# Refining a minibinder against a Paenibacillus DUF4183 protein

The target is a DUF4183 domain-containing protein from Paenibacillus, possibly a single domain of it, and the binder has 71 residues.

Target sequence: MVGGVIHIRARASLDLTSCKPEKKKKRKSTKAEYVSKTCFFYAISDGDKRCYTEADRTKGYGVQSIPDPETVTFTQVFINGVLQPSTLYRINKGEIIIISKDVPDKGVPIIVQSIRIYKRRLGRG

Starting design: DEESEETREEFEEMLKKMEELTEKALEIIIEFLEKGAKSKEDVEEYAGRMTDPTMIAMIIEVMLQIIEENQ

Here is the predicted structure of the unmutated complex.
């Protein structure tokens, strides 16, 4: 029953420890301390299907994926442009399963955004 | 096919609006991180800057996880 349960790895907690010290009196760097990266997946409902895999992606919109939810900070799902509460779907690596009472109407876009937030690494080591 | 061109334009407009909402949510979460916020009162203050209830609930969940992991 627990397959694909999103376990947000606390990347923020690891990064927060690094950024707590006020090391600089004033940041004049142009580089943000925290950055984010979003992976997108776009599909169009056929009015019947609940399980969408990466093969169902809408073509023409570049690289699309649904990463392992344990590797992301959080996920957002929009159906017909409306943000869905997480109780209405399930995410596993490479798939989204719609578990709401009603199947999305035919032609309705299903969009998954998988978001990672992490502290920018200052490279010289 | 003509219907796919109109549908594509509507879809792309929808994507733009959703990206704007997501960017605002990210700014709030990142500001929460950078300020070292860690109380439930901070969570309510920061998440309340959004107006959509589902987005607020999501931001609260993310921020509470951040706090829990810092303990």
């Amino acid at each position: 029953m627990v397959g694909g349960v999103i376990h947000i790895r606390a990347r923020a907690s690891l990064d927060l420890t690094s950024c707590k010290p006020e090391k600089k009196k004033k940041r004049k760097s142009t580089k943000a301390e925290y950055v984010s990266k979003t992976c997108f997946f776009y599909a169009i409902s056929d009015g019947d299907k609940r399980c969408y895999t990466e093969a169902d992606r809408t073509k023409g919109y570049g690289v699309q994926s649904i990463p392992d939810p344990e590797t992301v900070t959080f996920t957002q799902v929009f159906i017909n442009g409306v943000l869905q509460p997480s109780t209405l779907y399930r995410i596993n690596k490479g798939e989204i399963i719609i578990i709401s009472k009603d199947v999305p109407d035919k032609g309705v876009p299903i969009i998954v955004q998988s978001i990672r937030i992490y502290k920018r690494r200052l490279g010289r080591g | 096919d003509e219907e796919s061109e109109e549908t594509r334009e509507e879809f792309e407009e929808m994507l733009k609006k959703m990206e704007e909402l997501t960017e605002k949510a990210l700014e709030i979460i990142i500001e929460f991180l950078e300020k070292g916020a860690k109380s439930k009162e901070d969570v309510e203050e920061y998440a309340g800057r959004m107006t959509d209830p589902t987005m607020i609930a999501m931001i609260i969940e993310v921020m509470l996880q951040i706090i829990e992991e810092n303990q």

The binder's helix 1 lies across the target's strands. Binder Phe11, Met14, Leu15 and Met18 cover a largely hydrophobic patch that includes target Tyr42, Tyr61, Phe78, Pro109 and Ile111. Further along, binder Leu26, Ile29, Ile30 and Leu33 reach the area around target Phe74, Ile117 and Tyr34. Helix 3 rests against target Phe74, Gln76, Leu83 and Pro85.

Every structure and outcome here is a computer prediction, and no binding was measured. Each candidate mutates the binder and is compared with the parent sequence, the best design up to that point.

## 1. p.Asp52Ile

Asp52, in a binder loop, only grazes target Leu83. Isoleucine here is expected to reduce affinity. It finds no stable partner, the binder shifts, and binder Leu26 and Met55 lose contact with target Ile115 and Gln76, respectively. The aspartate may help shape the loop.

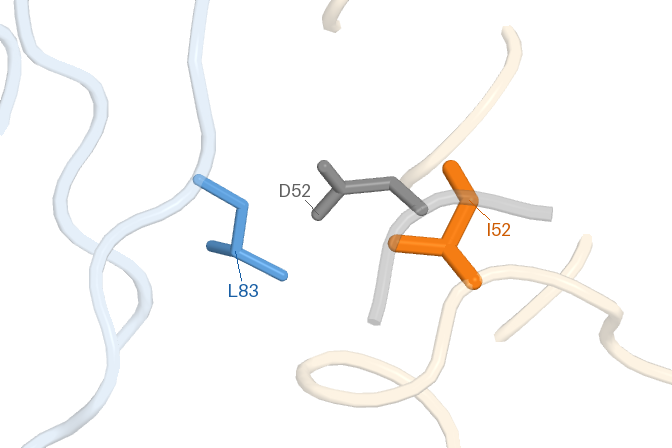
p.Asp52Ile near target Leu83, with the old side chain gray, the new one orange and target residues blue. Each close-up shows one of several predicted models, with close polar atoms joined by dashes; a bond that most other predictions lack is treated as absent in the text.

## 2. p.Leu33Val and p.Met58Phe

Leu33 in helix 1 leans on target Tyr34, and Met58 in helix 3 on target Phe74 and Gln76. The pair is expected to reduce affinity sharply. Both contact sets survive, and Phe58 adds target Thr75, but the binder moves. A rigid ring may fit poorly where a flexible chain lay, though valine could share the blame.

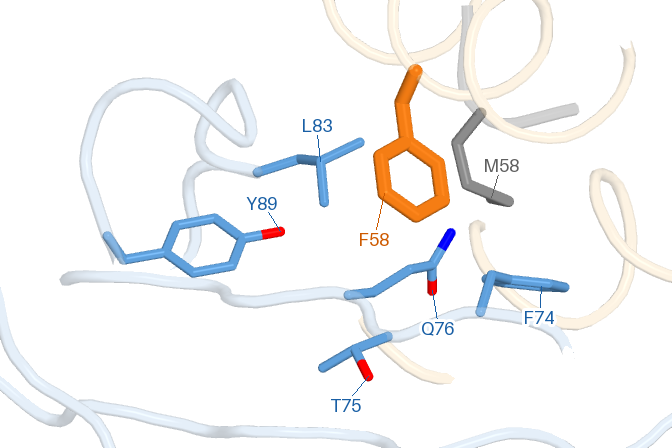
p.Met58Phe with target Phe74, Thr75, Gln76, Leu83 and Tyr89.

## 3. p.Glu12Trp and p.Val62Ser

Glu12 in helix 1 hydrogen-bonds to target Tyr61, while Val62 in helix 3 touches target Phe74. Reduced affinity is expected. Trp12 and Ser62 keep these neighbors, but the hydrogen bond disappears and helix 1 rearranges its contacts. Losing that bond, or valine's bulk, may be the cost.

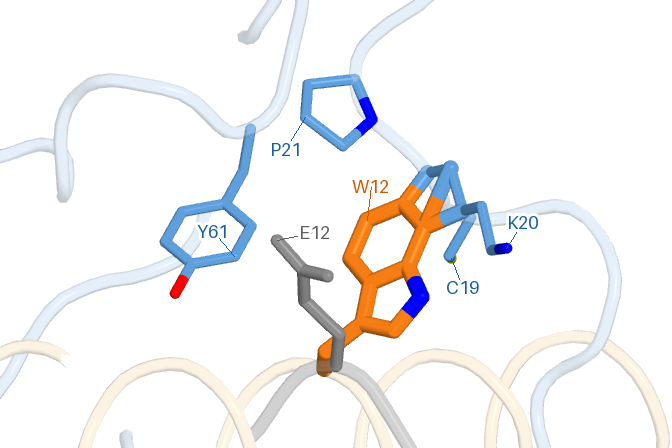
p.Glu12Trp with target Cys19, Lys20, Pro21 and Tyr61, the old binder overlaid on the new pose.

## 4. p.Leu26Thr and p.Met58Lys

Leu26, midway along helix 1, contacts target Ser36, Phe74, Ile115 and Ile117, and Met58 lies against target Phe74 and Gln76. Together these mutations are expected to enhance affinity, and the candidate becomes the parent sequence.

Thr26 retains only target Ile117, but binder Thr22 and Ile30 gain contacts with target Ile115 and Ile117, respectively. Lys58 stays on target Phe74 and hydrogen-bonds to target Ser86. Lysine plausibly suits this spot because its hydrocarbon stem can cover a ring while its tip reaches a polar partner. Neither mutation is tested alone.

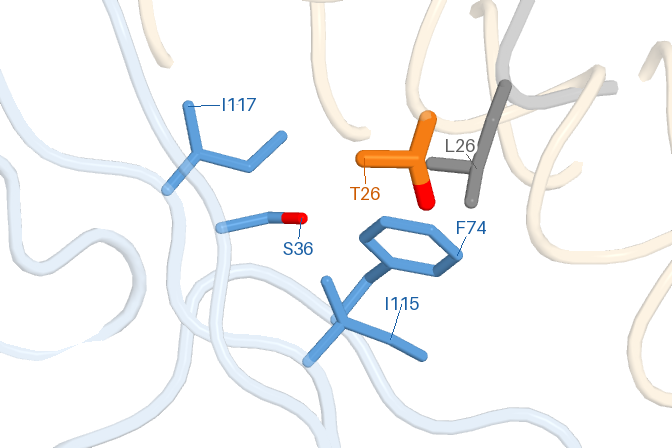
p.Leu26Thr with target Ser36, Phe74, Ile115 and Ile117.

## 5. p.Glu19Ser and p.Glu61Asn

Glu19 in helix 1 rests on target Phe40, and Glu61 in helix 3 brushes target Ser86. Expected affinity is about unchanged, so the parent sequence stays. Ser19 hydrogen-bonds to target Gln113, Asn61 has no lasting contact, and binder Thr22 stops packing against Gln113 as the binder shifts. Gains and losses may cancel.

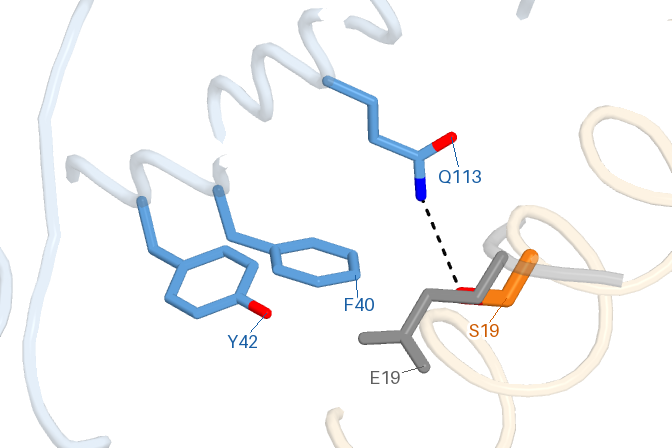
p.Glu19Ser with target Phe40, Tyr42 and Gln113.

## 6. p.Gln65Lys

Gln65 in helix 3 has no stable target contact. This mutation is expected to reduce affinity. Lys65 makes none either, yet the binder shifts and its Thr54 and Met55 leave target Leu83. Nothing at position 65 itself explains this.

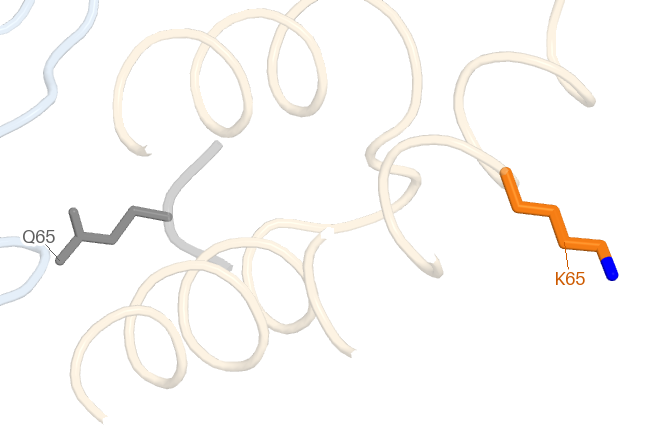
p.Gln65Lys, with the old binder overlaid on the new pose and no target residue near enough to draw.

## 7. p.Met14Leu and p.Glu19Val

In helix 1, Met14 touches target Asn80, Gly81, Pro109 and Ile111, and Glu19 touches target Phe40. No real change in affinity is expected, and neither mutation is kept. Leu14 preserves all but the Asn80 contact and Val19 still meets Phe40, so similar packing probably suffices.

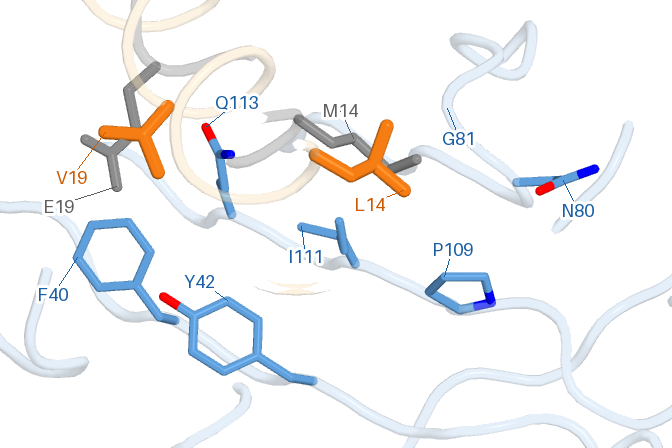
p.Met14Leu and p.Glu19Val with target Phe40, Tyr42, Asn80, Gly81, Pro109, Ile111 and Gln113.

## 8. p.Phe11Leu and p.Val62Ile

Phe11 in helix 1 sits among target Tyr42, Tyr61 and Pro109, while Val62 meets target Phe74. The candidate is expected to reduce affinity. Ile62 holds its contact, but Leu11 hardly reaches the patch, and binder Glu12 loses its hydrogen bond to target Tyr61. The missing aromatic ring is the likelier cause.

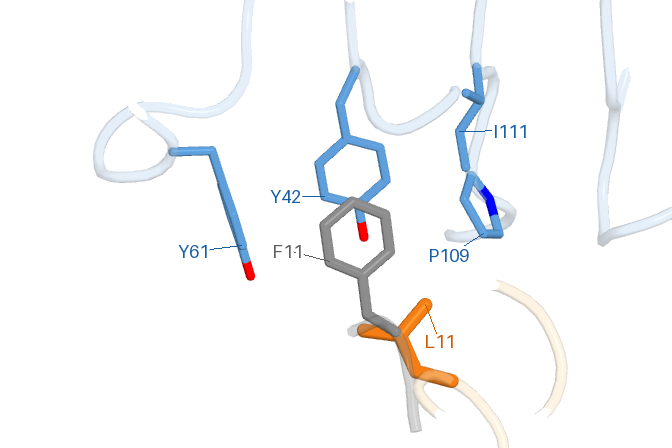
p.Phe11Leu with target Tyr42, Tyr61, Pro109 and Ile111.

## 9. p.Leu15Phe and p.Glu19Leu

Leu15 nestles against target Tyr42, Tyr61 and Ile111, one helical turn from Glu19 on target Phe40. A large reduction in affinity is expected. Phe15 leaves both tyrosines for Phe40, Leu19 only skims target Gln113, and helix 3 loses contacts with target Leu83. Since position 19 tolerates serine and valine, an oversized ring at 15 is the main suspect.

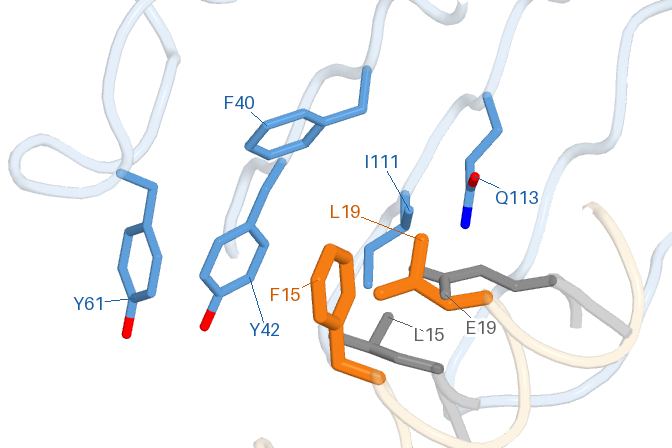
p.Leu15Phe and p.Glu19Leu with target Phe40, Tyr42, Tyr61, Ile111 and Gln113.

## 10. p.Leu33Phe and p.Glu69Ile

Leu33 contacts target Tyr34, and Glu69, at the end of helix 3, grazes target Met1 and Ile6. These mutations are expected to reduce affinity. Phe33 stays on Tyr34 and Ile69 settles against Ile6, so the contacts offer no clear explanation.

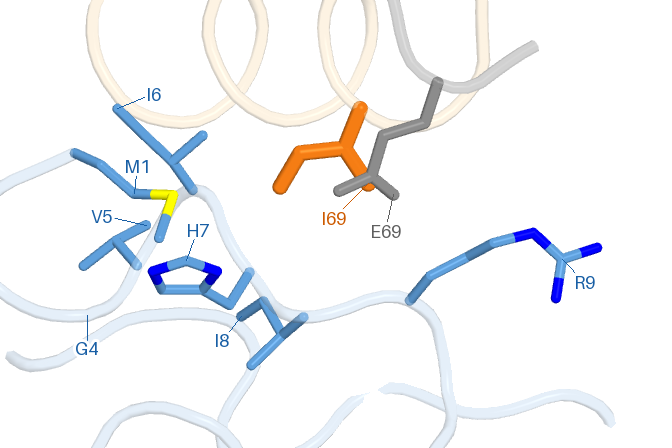
p.Glu69Ile with target Met1 and Gly4 through Arg9.

## 11. p.Arg8Lys and p.Lys58Arg

Arg8 in helix 1 now only brushes target Tyr61, while Lys58 bridges target Phe74 and Ser86. Affinity is expected to hold steady, leaving the parent sequence in place. Lys8 remains peripheral. Arg58 instead touches target Leu83 and hydrogen-bonds to the target's Thr75 backbone, suggesting that either long, basic side chain can serve.

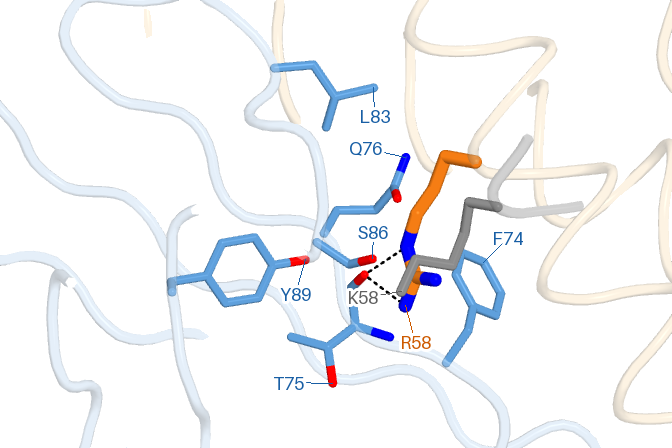
p.Lys58Arg with target Phe74, Thr75, Gln76, Leu83, Ser86 and Tyr89.

## 12. p.Glu6Met and p.Val62Thr

Glu6, in a loop before helix 1, has no lasting target contact, and Val62 rests on target Phe74. Enhanced affinity is expected, making this the new parent sequence. The binder shifts, Met6 has no stable partner in this model, and Thr62 touches target Thr73 as well as Phe74. Threonine keeps valine's size and branching while adding a hydroxyl, which may suit this partly polar spot, but Met6 could also contribute.

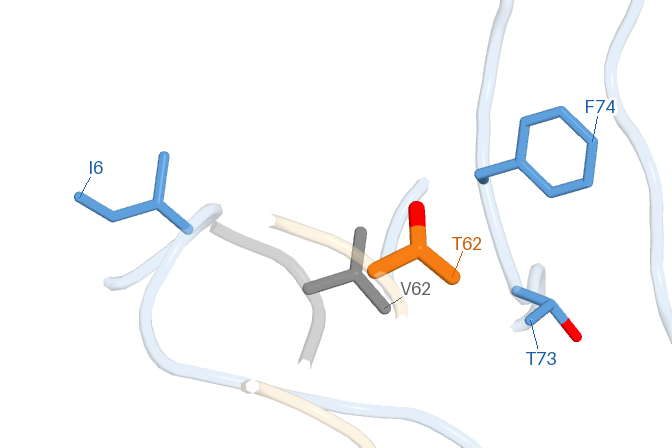
p.Val62Thr with target Ile6, Thr73 and Phe74.

## 13. p.Met18Ala

Met18 in helix 1 lies against target Phe78 and Ile111. Trimming it to alanine is expected to enhance affinity, and the mutation joins the parent sequence. Ala18 keeps only Phe78, but the binder resettles: its Met14 gains target Ile111, Leu15 gains target Tyr61, and Thr22 gains target Gln76. The methionine may have been propping the helix away from the surface.

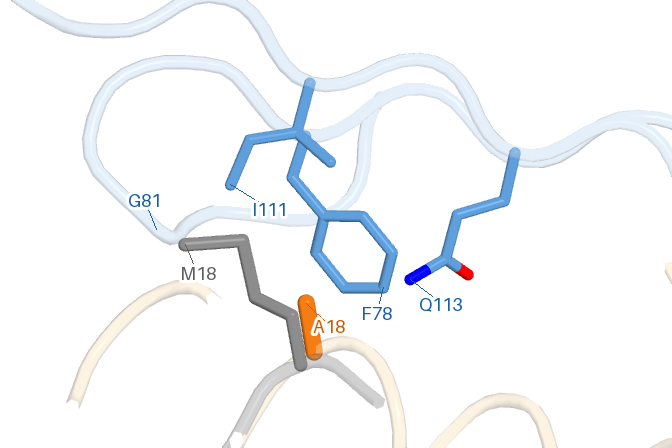
p.Met18Ala with target Phe78, Gly81, Ile111 and Gln113.

## 14. p.Met14Pro and p.Glu34Ile

Met14 covers target Asn80, Gly81, Pro109 and Ile111. Glu34, at the far end of helix 1, hydrogen-bonds to the backbone of target Glu33 and Tyr34. The pair is expected to reduce affinity greatly. Pro14 only grazes Pro109, Ile34 touches Tyr34 without those bonds, and binder Glu12 loses target Tyr61 as the pose moves. Proline cannot donate a backbone hydrogen bond and probably distorts the helix.

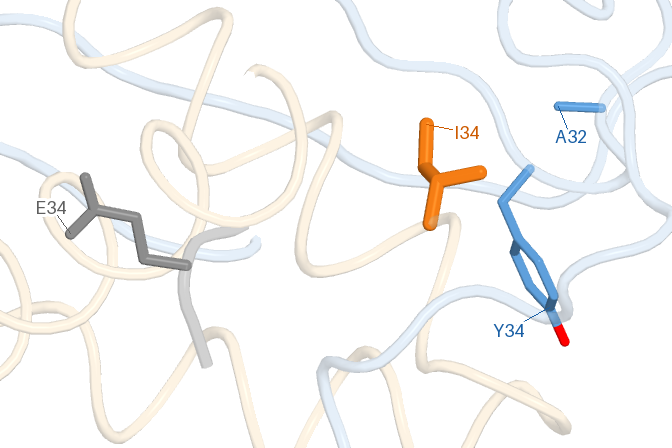
p.Glu34Ile with target Ala32 and Tyr34, the old binder overlaid on the new pose.

## 15. p.Thr51Asp and p.Met55Gln

Thr51, in a loop, has no stable target partner, while Met55 in helix 3 contacts target Gln76 and Leu83. Expected affinity stays about level, and the mutations are dropped. Asp51 remains unengaged. Gln55 keeps Leu83 and hydrogen-bonds to Gln76, apparently an even trade.

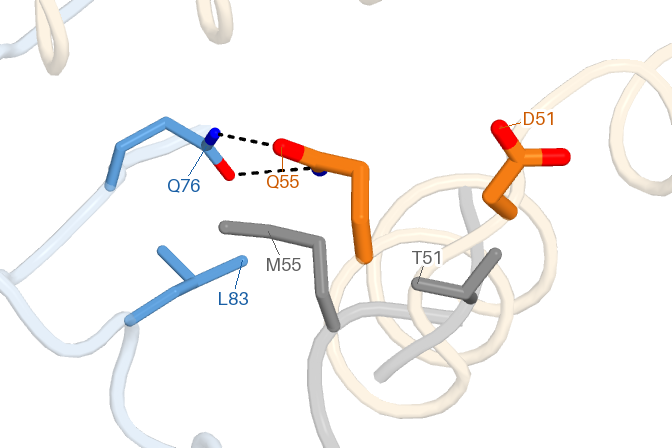
p.Met55Gln and p.Thr51Asp with target Gln76 and Leu83.

## 16. p.Gln65Lys

Gln65 still lacks a lasting target contact in the current parent sequence. Here lysine is expected to leave affinity essentially unchanged, and it is not retained. It lightly touches target Pro69, Val72 and Thr73. The contrast with candidate 6 suggests that a mutation's effect depends on the surrounding sequence.

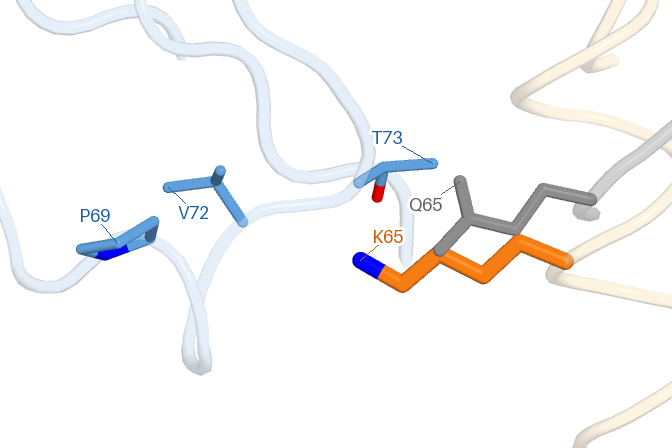
p.Gln65Lys with target Pro69, Val72 and Thr73.

## 17. p.Arg8Lys and p.Glu34Arg

Arg8 skims target Tyr61, and Glu34 bonds to the backbone of target Glu33 and Tyr34. Little difference in affinity is expected, so the parent sequence stands. Lys8 behaves like arginine, and Arg34 touches Tyr34 without the hydrogen bonds. Those bonds seem dispensable, which further implicates proline in candidate 14.

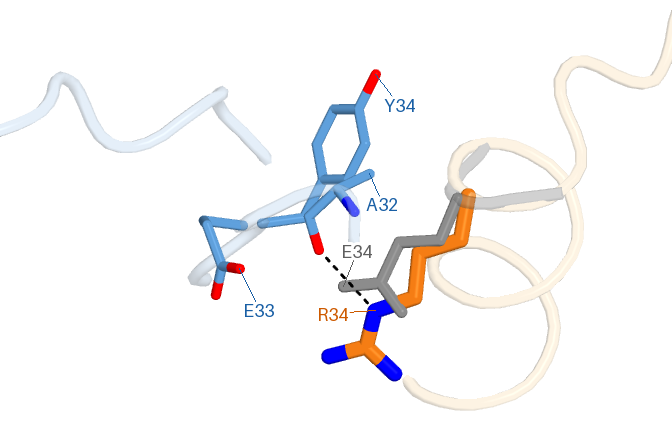
p.Glu34Arg with target Ala32, Glu33 and Tyr34.

## The resulting design

Candidate 13 is the best overall, carrying p.Glu6Met, p.Met18Ala, p.Leu26Thr, p.Met58Lys and p.Val62Thr. It is expected to enhance affinity greatly over the starting design, and its interface is predicted with confidence. In this model, binder Met6 reaches target Pro109.

Final design: DEESEMTREEFEEMLKKAEELTEKATEIIIEFLEKGAKSKEDVEEYAGRMTDPTMIAKIIETMLQIIEENQ

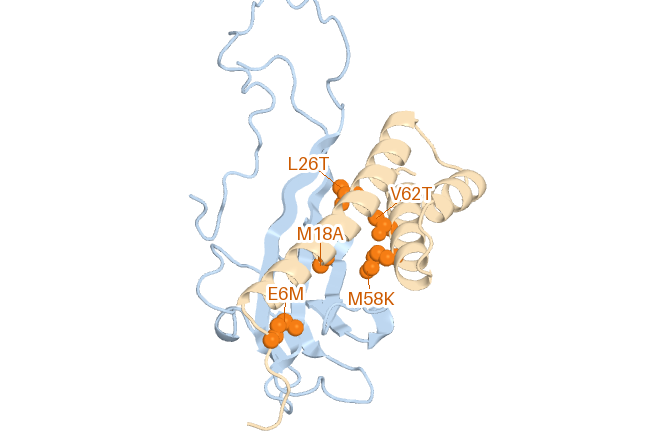
The final complex, with the target pale blue, the binder pale orange and side chains that differ from the start as orange spheres.

## What this target wants from a binder

On helix 1, the predictions favor an aromatic ring at 11, methionine or leucine at 14, and leucine at 15, covering target Tyr42, Tyr61, Pro109 and Ile111. Binder Glu12 adds a hydrogen bond to target Tyr61. Further along they favor small side chains: alanine at 18 over target Phe78 and, less certainly, threonine at 26. Binder Thr22 bonds to target Gln113, while Ile29, Ile30 and Leu33 cover target Phe74, Ile117 and Tyr34.

On helix 3, they favor a long, basic residue at 58, able to reach polar groups near target Phe74, and threonine at 62. Methionine or glutamine at 55 maintains contact with target Leu83.

The predictions argue against isoleucine at 52, proline at 14, a smaller side chain at 11, and new aromatic rings at 12, 15, 33 or 58. Except for position 52, these warnings come from paired mutations and remain inferences.